# Editing a nanobody against a DsrE family protein

The target is a DsrE family protein from a Clostridiaceae bacterium.

Target sequence: MKENYRKVIFHIDEIEKWTVLLANLGNLLVDQTTTGWSVDVLVNGAAAKVFKNNLKDDLYIEKMAVLSDQGVKFTVCNNSLRGLTIAPADLPAFLTVVPTGVVYLVQQQADGYAYIKP

Starting nanobody, numbered sequentially rather than by an antibody scheme: QVQLVESGGGLVQAGGSLRLSCAASGSILRIYLPGWYRQAPGKERELVAAIRSSGRLYYADSVKGRFTISRDNAKNTVYLQMNSLKPEDTAVYYCNFLVVIKVGGRTGVIDYWGKGTPVTVSS

Here is the predicted structure of the unmutated complex.
């Protein structure tokens, strides 16, 4: 049996996991069997601190922008933004803000998304 | 497949110069955000210099005026010229690229890290 399309959501909530997340996304995107897959990333908790810093640190926002142009969907939990005092209006346009990250994770998994936490 | 070849590190006296290079090879469509990072023992990795998507150059405050990043697009190579080296520049230096490749009928994106090039600056 051939499964041509799958859905995956990556969950990052630790700031130190950005490099391994990008490595996992790269591995997925270069695999020919994943053509047409839906790839989603939820950012919450301490990992959302990358949106507080100016673009002088590690260039993760610019790397996410390139991945978004390649079809990766980046989402961020609004509760995390409030806890970090980040206004949603100050976020890059490619980010989607969801009200509650854990609810979003449940909804996506109920819709058939595989869950991967790096 | 993409491969990185790093060169140019080593031991140098304070006040001296080194030139690091990092060449990417393979079936590469595009390179984004070529940059140099460094990590000293017991410290977090830090961004030293990069070429932003806009083409503007980034330098950490600790290296401004002493280090110069440049690239040769024909060779997919990025360089870091390090002048007026200080003992606090001692670290392992890593090149990093966001590399776009062709994967069948689509593109893939790899966040590619070099193995690291040791630089030691003696007083």
């Amino acid at each position: 049996m051939k499964e041509n399309y799958r859905k995956v959501i990556f969950h990052i909530d630790e700031i130190e996991k950005w490099t391994v997340l990008l490595a996992n996304l790269g591995n997925l995107l270069v695999d020919q069997t994943t053509t047409g897959w839906s790839v989603d990333v939820l950012v919450n908790g301490a990992a959302a601190k990358v949106f507080k810093n100016n673009l002088k640190d590690d260039l993760y926002i610019e790397k996410m922008a390139v991945l978004s142009d390649q079809g990766v969907k980046f989402t961020v939990c609004n509760n995390s933004l409030r806890g970090l005092t980040i206004a949603p209006a100050d976020l890059p346009a490619f980010l989607t803000v969801v009200p509650t990250g854990v609810v979003y994770l449940v909804q996506q998994q109920a819709d058939g998304y595989a869950y991967i936490k790096p | 497949q993409v491969q990185l070849v790093e060169s140019g590190g080593g031991l140098v006296q304070a006040g001296g110069s080194l030139r690091l290079s990092c060449a990417a090879s393979g079936s590469i469509l595009r390179i984004y955000l070529p940059g140099w990072y460094r990590q000293a023992p017991g410290k977090e990795r830090e961004l030293v210099a990069a070429i932003r998507s806009s083409g503007r150059l980034y330098y950490a405050d600790s290296v401004k005026g002493r280090f110069t990043i440049s690239r040769d697009n024909a060779k997919n190579t990025v360089y870091l010229q390090m002048n007026s080296l200080k003992p606090e520049d001692t670290a392992v230096y890593y090149c990093n690229f966001l590399v776009v490749i062709k994967v069948g009928g689509r593109t893939g994106v790899i966040d590619y890290w070099g193995k690291g090039t040791p630089v030691t600056v003696s007083s």

All structures and outcomes here are computed, not measured, with each effect judged by how a predicted interface scores.

## Trial 1: R52H

R52, in the binder's CDR2, lies against the target's E62 and forms a salt bridge with it. The edit substitutes histidine.

Predicted affinity decreases sharply, and the starting design remains the baseline. The variant cannot be placed reliably on the target. Histidine is shorter than arginine and mostly uncharged at neutral pH, so it probably cannot sustain the ion pair.

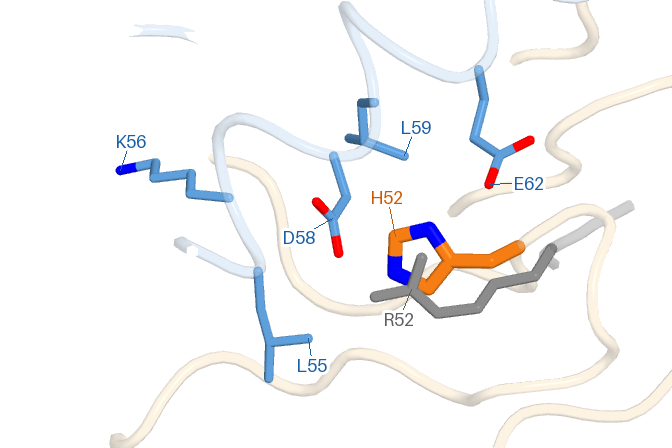
R52H near the target's D58, L59 and E62, with the old side chain in gray, the new one in orange and target residues in blue. The close-ups each come from a single predicted structure, whose polar contacts are dashed; the discussion ignores those that don't recur across predictions.

## Trial 2: G108I

The binder's G108, in CDR3, only grazes the target's L29 and V30. Isoleucine adds a branched hydrophobic side chain.

The edit is predicted to be neutral and is not kept. I108 does settle against both residues, but the binder loses I101's contact with target V30, R106's packing with L29 and T107's hydrogen bond to Q70. The gain and the losses seem to cancel.

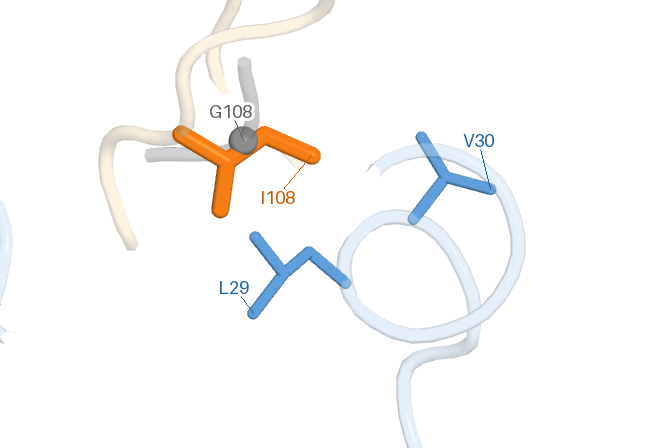
G108I beside the target's L29 and V30.

## Trial 3: L98I

L98, in the binder's CDR3, rests against K63 and V66 on a target helix. The edit swaps it for its isomer, isoleucine.

The modelled interface deteriorates greatly, leaving no dependable bound arrangement. Since both residues are hydrophobic and equal in size, shape is the likely cause: isoleucine branches at the beta carbon, putting its bulk closer to the backbone.

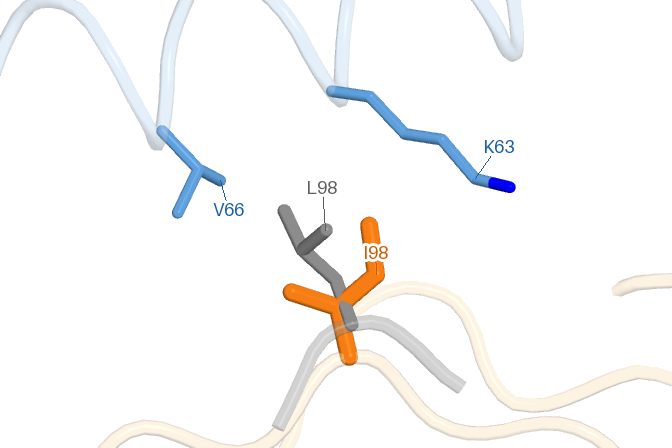
L98I with the target's K63 and V66.

## Trial 4: V109N

The binder's V109, also in CDR3, touches the target's L67 and Q70. Asparagine replaces it with a polar amide.

This variant is inferior by the score. N109 hydrogen-bonds to Q70 and touches V66 but leaves L67. The binder's I101 also loses target V30, and R106 loses its packing with L29 and its hydrogen bond to T34. One new polar contact apparently does not repay these disturbances along the loop.

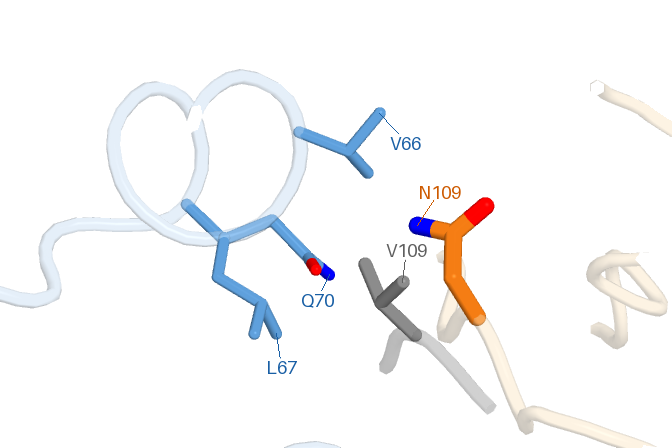
V109N with the target's V66, L67 and Q70.

## Trial 5: Y58Q

Y58, in the binder's CDR2, makes only marginal contact with the target's K56. The edit trades its aromatic ring for glutamine.

The change is predicted to be deleterious. Q58 meets the target's L55, while the binder's R52 gains contacts with target D58 and L59, including a hydrogen bond to the D58 backbone. These additions do not explain the decline.

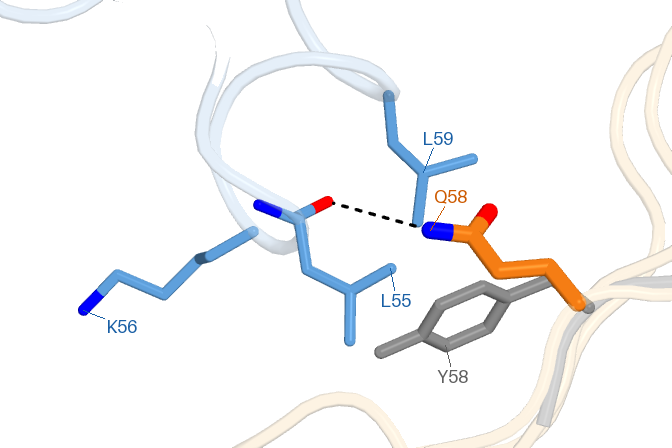
Y58Q near the target's L55, K56 and L59.

## Trial 6: L98N

The binder's L98, lying against target K63 and V66, now becomes asparagine.

Predicted affinity falls steeply, and no trustworthy complex emerges. Asparagine branches at the same carbon as leucine but is polar, making it a poor partner for valine and the hydrocarbon stem of lysine. Together with L98I, this suggests that the position needs both hydrophobicity and a suitable shape.

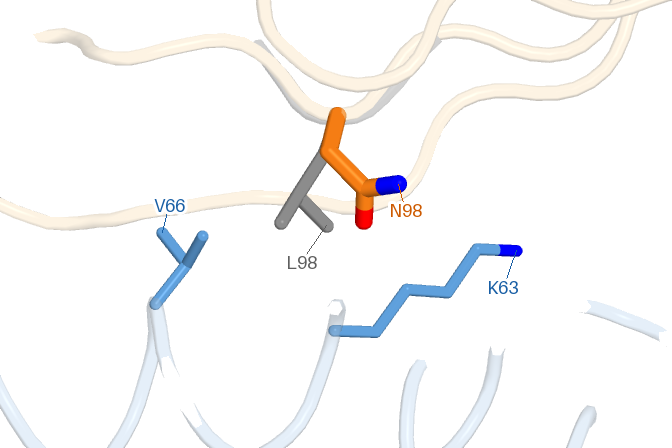
L98N, laid onto the earlier design's pose, with the target's K63 and V66.

## Trial 7: V109Y

Tyrosine puts a large aromatic ring in place of the binder's V109, which contacts target L67 and Q70.

The modelled interface deteriorates. Y109 lies against V66 and Q70 but, like asparagine, misses L67. Elsewhere, the binder's S53 gains a hydrogen bond to target E62, T107 now bonds to Q70 through its backbone, and L47 loses target L59. Changes this widespread suggest that the ring shifts how the nanobody sits.

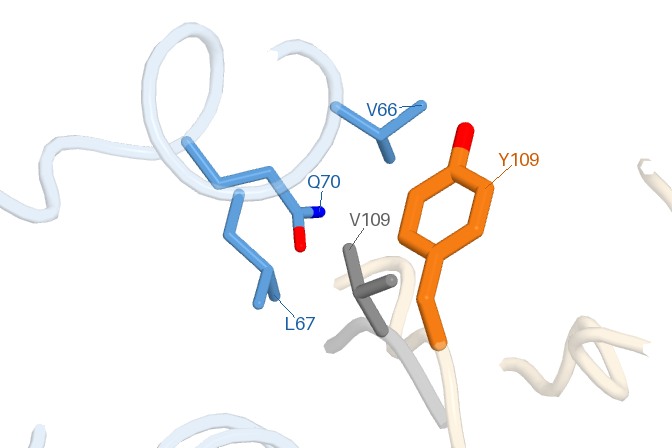
V109Y with the target's V66, L67 and Q70.

## Trial 8: V103A

V103, in the binder's CDR3, touches the target's V30 and Q32. Alanine trims it to a methyl group.

Predicted affinity is essentially unchanged, and the baseline stands. A103 keeps V30 and gives up Q32. The binder's R106 loses hydrogen bonds to target T35 and the D31 backbone but gains one to the T34 backbone. Valine's extra bulk appears dispensable, perhaps because this target loop offers alternative partners.

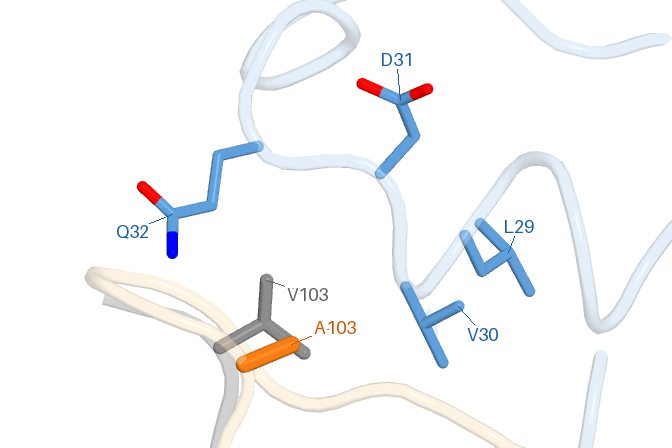
V103A near the target's V30, D31 and Q32.

## Trial 9: R52W

The binder's R52, the salt-bridge partner of target E62, is replaced by tryptophan.

By the score, the variant is far inferior. W52 spreads over the target's D58, L59 and E62 but cannot form an ion pair. Binder Y32 and S53 gain hydrogen bonds to target D69 and E62, respectively, while N96 and L98 lose target K63 and I101 loses V30. Both replacements at position 52 remove a dependable positive charge, which likely matters more than added surface.

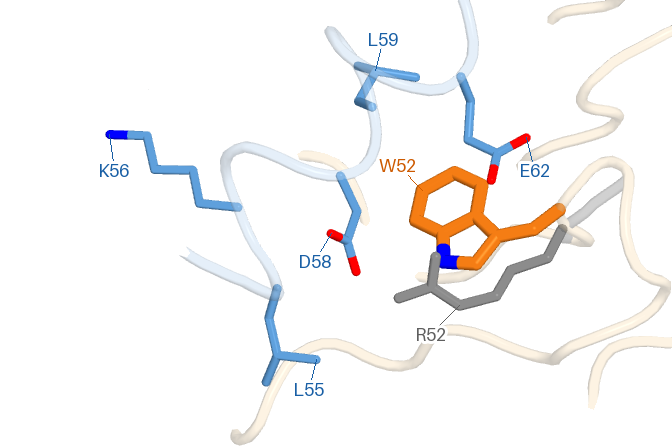
R52W near the target's D58, L59 and E62.

## Trial 10: L98M

Methionine, with its flexible, unbranched side chain, replaces the binder's L98 against target K63 and V66.

The edit is predicted to be beneficial, and this design becomes the baseline. M98 keeps both contacts and also reaches the target's L67, although binder R106 no longer rests against target L29. Methionine probably succeeds by staying hydrophobic, unlike asparagine, while extending farther along the helix without isoleucine's bulk near the backbone.

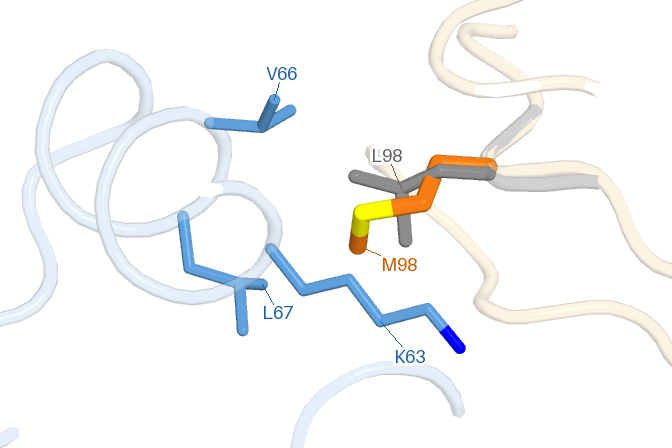
L98M with the target's K63, V66 and L67.

## Trial 11: V109L

On the baseline carrying M98, the binder's V109 still touches target L67 and Q70. Leucine lengthens it by one carbon.

Predicted affinity decreases greatly, and the model finds no convincing placement. Hydrophobicity alone therefore seems insufficient. Valine's compact, beta-branched shape may fit a tight space or help hold the loop's conformation.

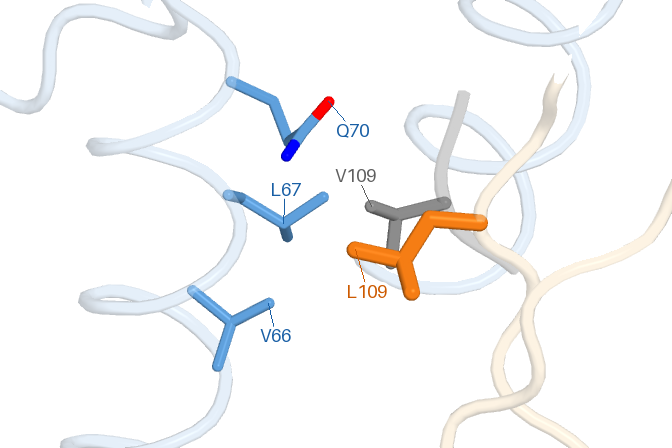
V109L with the target's V66, L67 and Q70.

## Trial 12: N96T

N96, in the binder's CDR3, hydrogen-bonds to the target's K63. The edit substitutes threonine, another small polar residue.

The effect is predicted to be strongly deleterious. T96 makes no persistent contact with the target, and contacts gained by binder A50 with target L59 and by R106 with L29 do not compensate. Threonine's hydroxyl probably falls short of the lysine that asparagine's amide can reach.

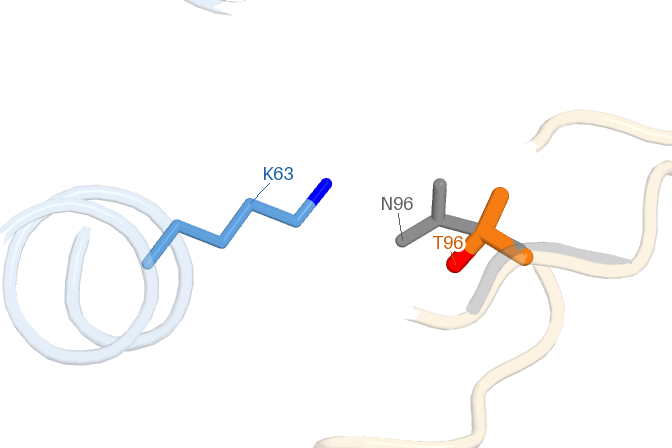
N96T beside the target's K63.

## Trial 13: G104N

The binder's G104, in CDR3, just brushes the target's Q32. Asparagine gives it a polar side chain.

The variant scores as inferior to the baseline. N104 lies against Q32, but the binder's V103 loses that same partner. The exchange alone hardly explains the drop, since V103A lost Q32 without penalty. Glycine may allow a backbone turn that asparagine accommodates less well.

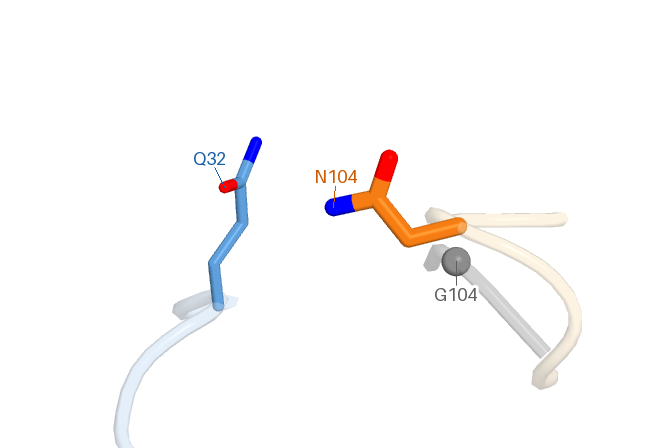
G104N beside the target's Q32.

## Trial 14: T107H

T107, in the binder's CDR3, hydrogen-bonds to the target's Q70. Histidine replaces its hydroxyl-bearing side chain with an imidazole ring.

The modelled interface is about as good as before, so the edit is not carried forward. H107 preserves the hydrogen bond and also leans against Q70, while binder R106 regains its packing with target L29. The position seems to accept either polar residue, with no clear reward for extra contact.

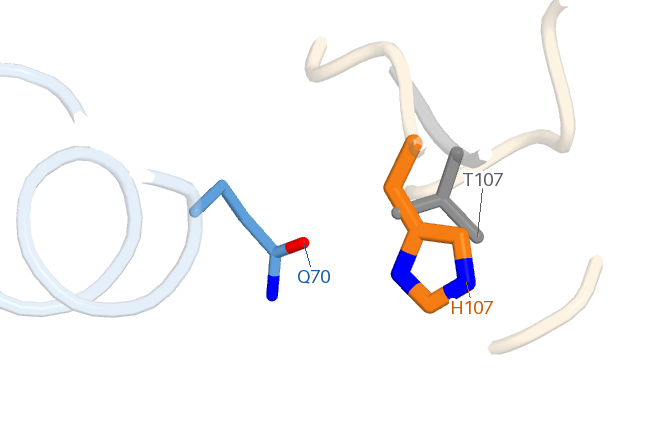
T107H beside the target's Q70.

## Trial 15: V109K

Lysine, long and positively charged, replaces the binder's V109 next to target L67 and Q70.

A large decrease in predicted affinity follows, with no reliable docking. A charge beside L67 is probably costly, but shape offers the broader explanation: asparagine, tyrosine, leucine and lysine all lack valine's beta branch, and all fare worse.

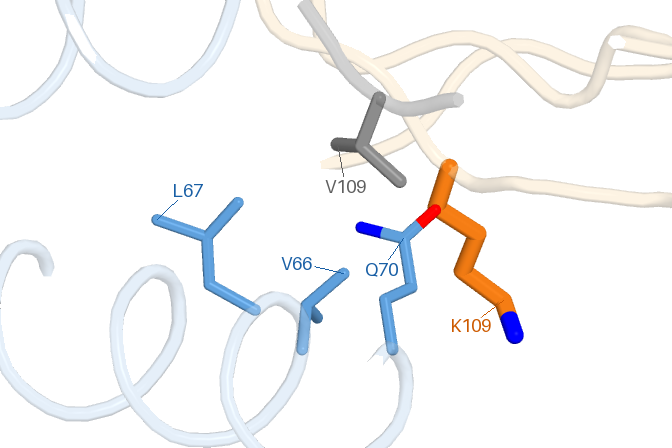
V109K with the target's V66, L67 and Q70.

## Trial 16: I110K

In the current baseline, the binder's CDR3 residue I110 makes only glancing contact with the target's G26 and V30. The edit substitutes lysine.

The modelled interface improves, and K110 joins M98 in the baseline. It lies along G26 and V30 and hydrogen-bonds to the target's N27. Farther away, binder L47 gains contact with target D58, and R52 adds a salt bridge to target D57. Lysine likely suits this mixed surface because its hydrocarbon stem covers nonpolar groups while its amino tip reaches a polar partner.

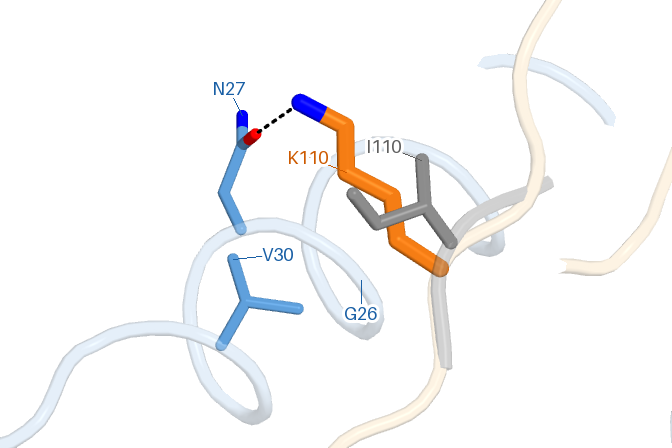
I110K with the target's G26, N27 and V30.

## Trial 17: D111S

D111, in the binder's CDR3, sits against the target's K63 and forms a salt bridge with it. Serine shortens the side chain and removes its charge.

The edit is predicted to be severely deleterious, and the complex can no longer be modelled with confidence. A hydroxyl probably cannot replace the carboxylate that balances K63's charge. The baseline is retained.

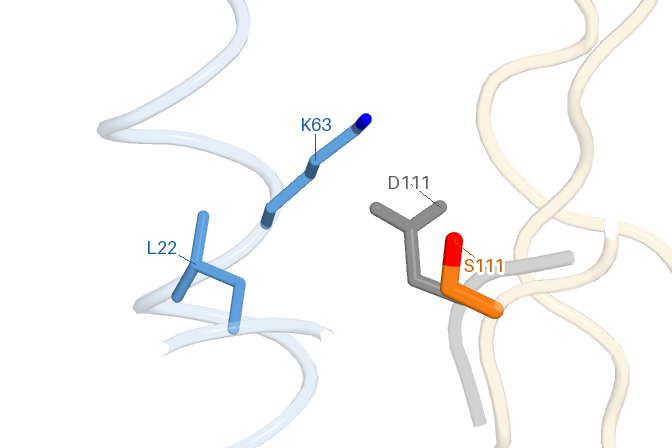
D111S near the target's L22 and K63.

## What this target wants from a binder

The best design carries L98M and I110K. It is far superior to the start by the score, and its interface is predicted with confidence.

Final sequence: QVQLVESGGGLVQAGGSLRLSCAASGSILRIYLPGWYRQAPGKERELVAAIRSSGRLYYADSVKGRFTISRDNAKNTVYLQMNSLKPEDTAVYYCNFMVVIKVGGRTGVKDYWGKGTPVTVSS

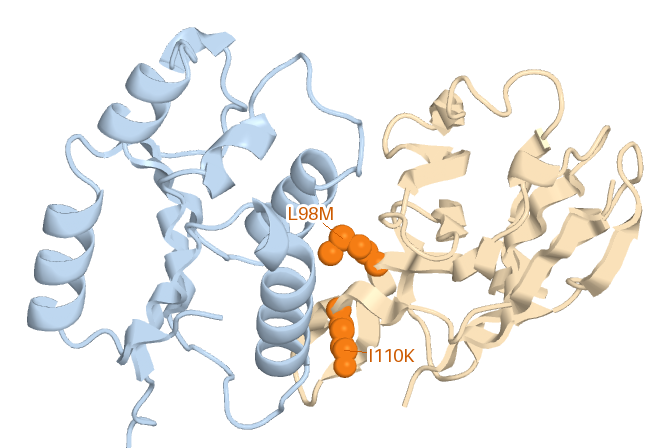
The whole final complex, with the target in pale blue, the binder in pale orange and the side chains that differ from the start as orange spheres.

The predictions favor complementary charges at the target's adjacent E62 and K63. The binder's R52 pairs with E62 and, in the final design, D57. K63 takes a salt bridge from binder D111 and a hydrogen bond from N96. Every replacement tried at these three binder positions carries a large predicted cost.

Along the same target helix, the predictions favor a flexible hydrophobic methionine at binder position 98, reaching K63, V66 and L67, and a compact valine at 109, beside Q70. At binder position 110, they favor lysine, which spans target G26 and V30 to bond with N27.

Other contacts persist but go untested, including hydrogen bonds from binder R106 to target residues between L29 and T35, and from R45 to T19. Binder positions 103, 107 and 108 each tolerate the one substitution tried.

The predictions argue against removing the charges at binder positions 52 and 111, shortening N96, placing a beta-branched or polar residue at 98, or enlarging V109. They also favor keeping the binder's Y58 and G104, despite their sparse contacts. Throughout, an added contact needs to be weighed against what the rest of the interface gives up.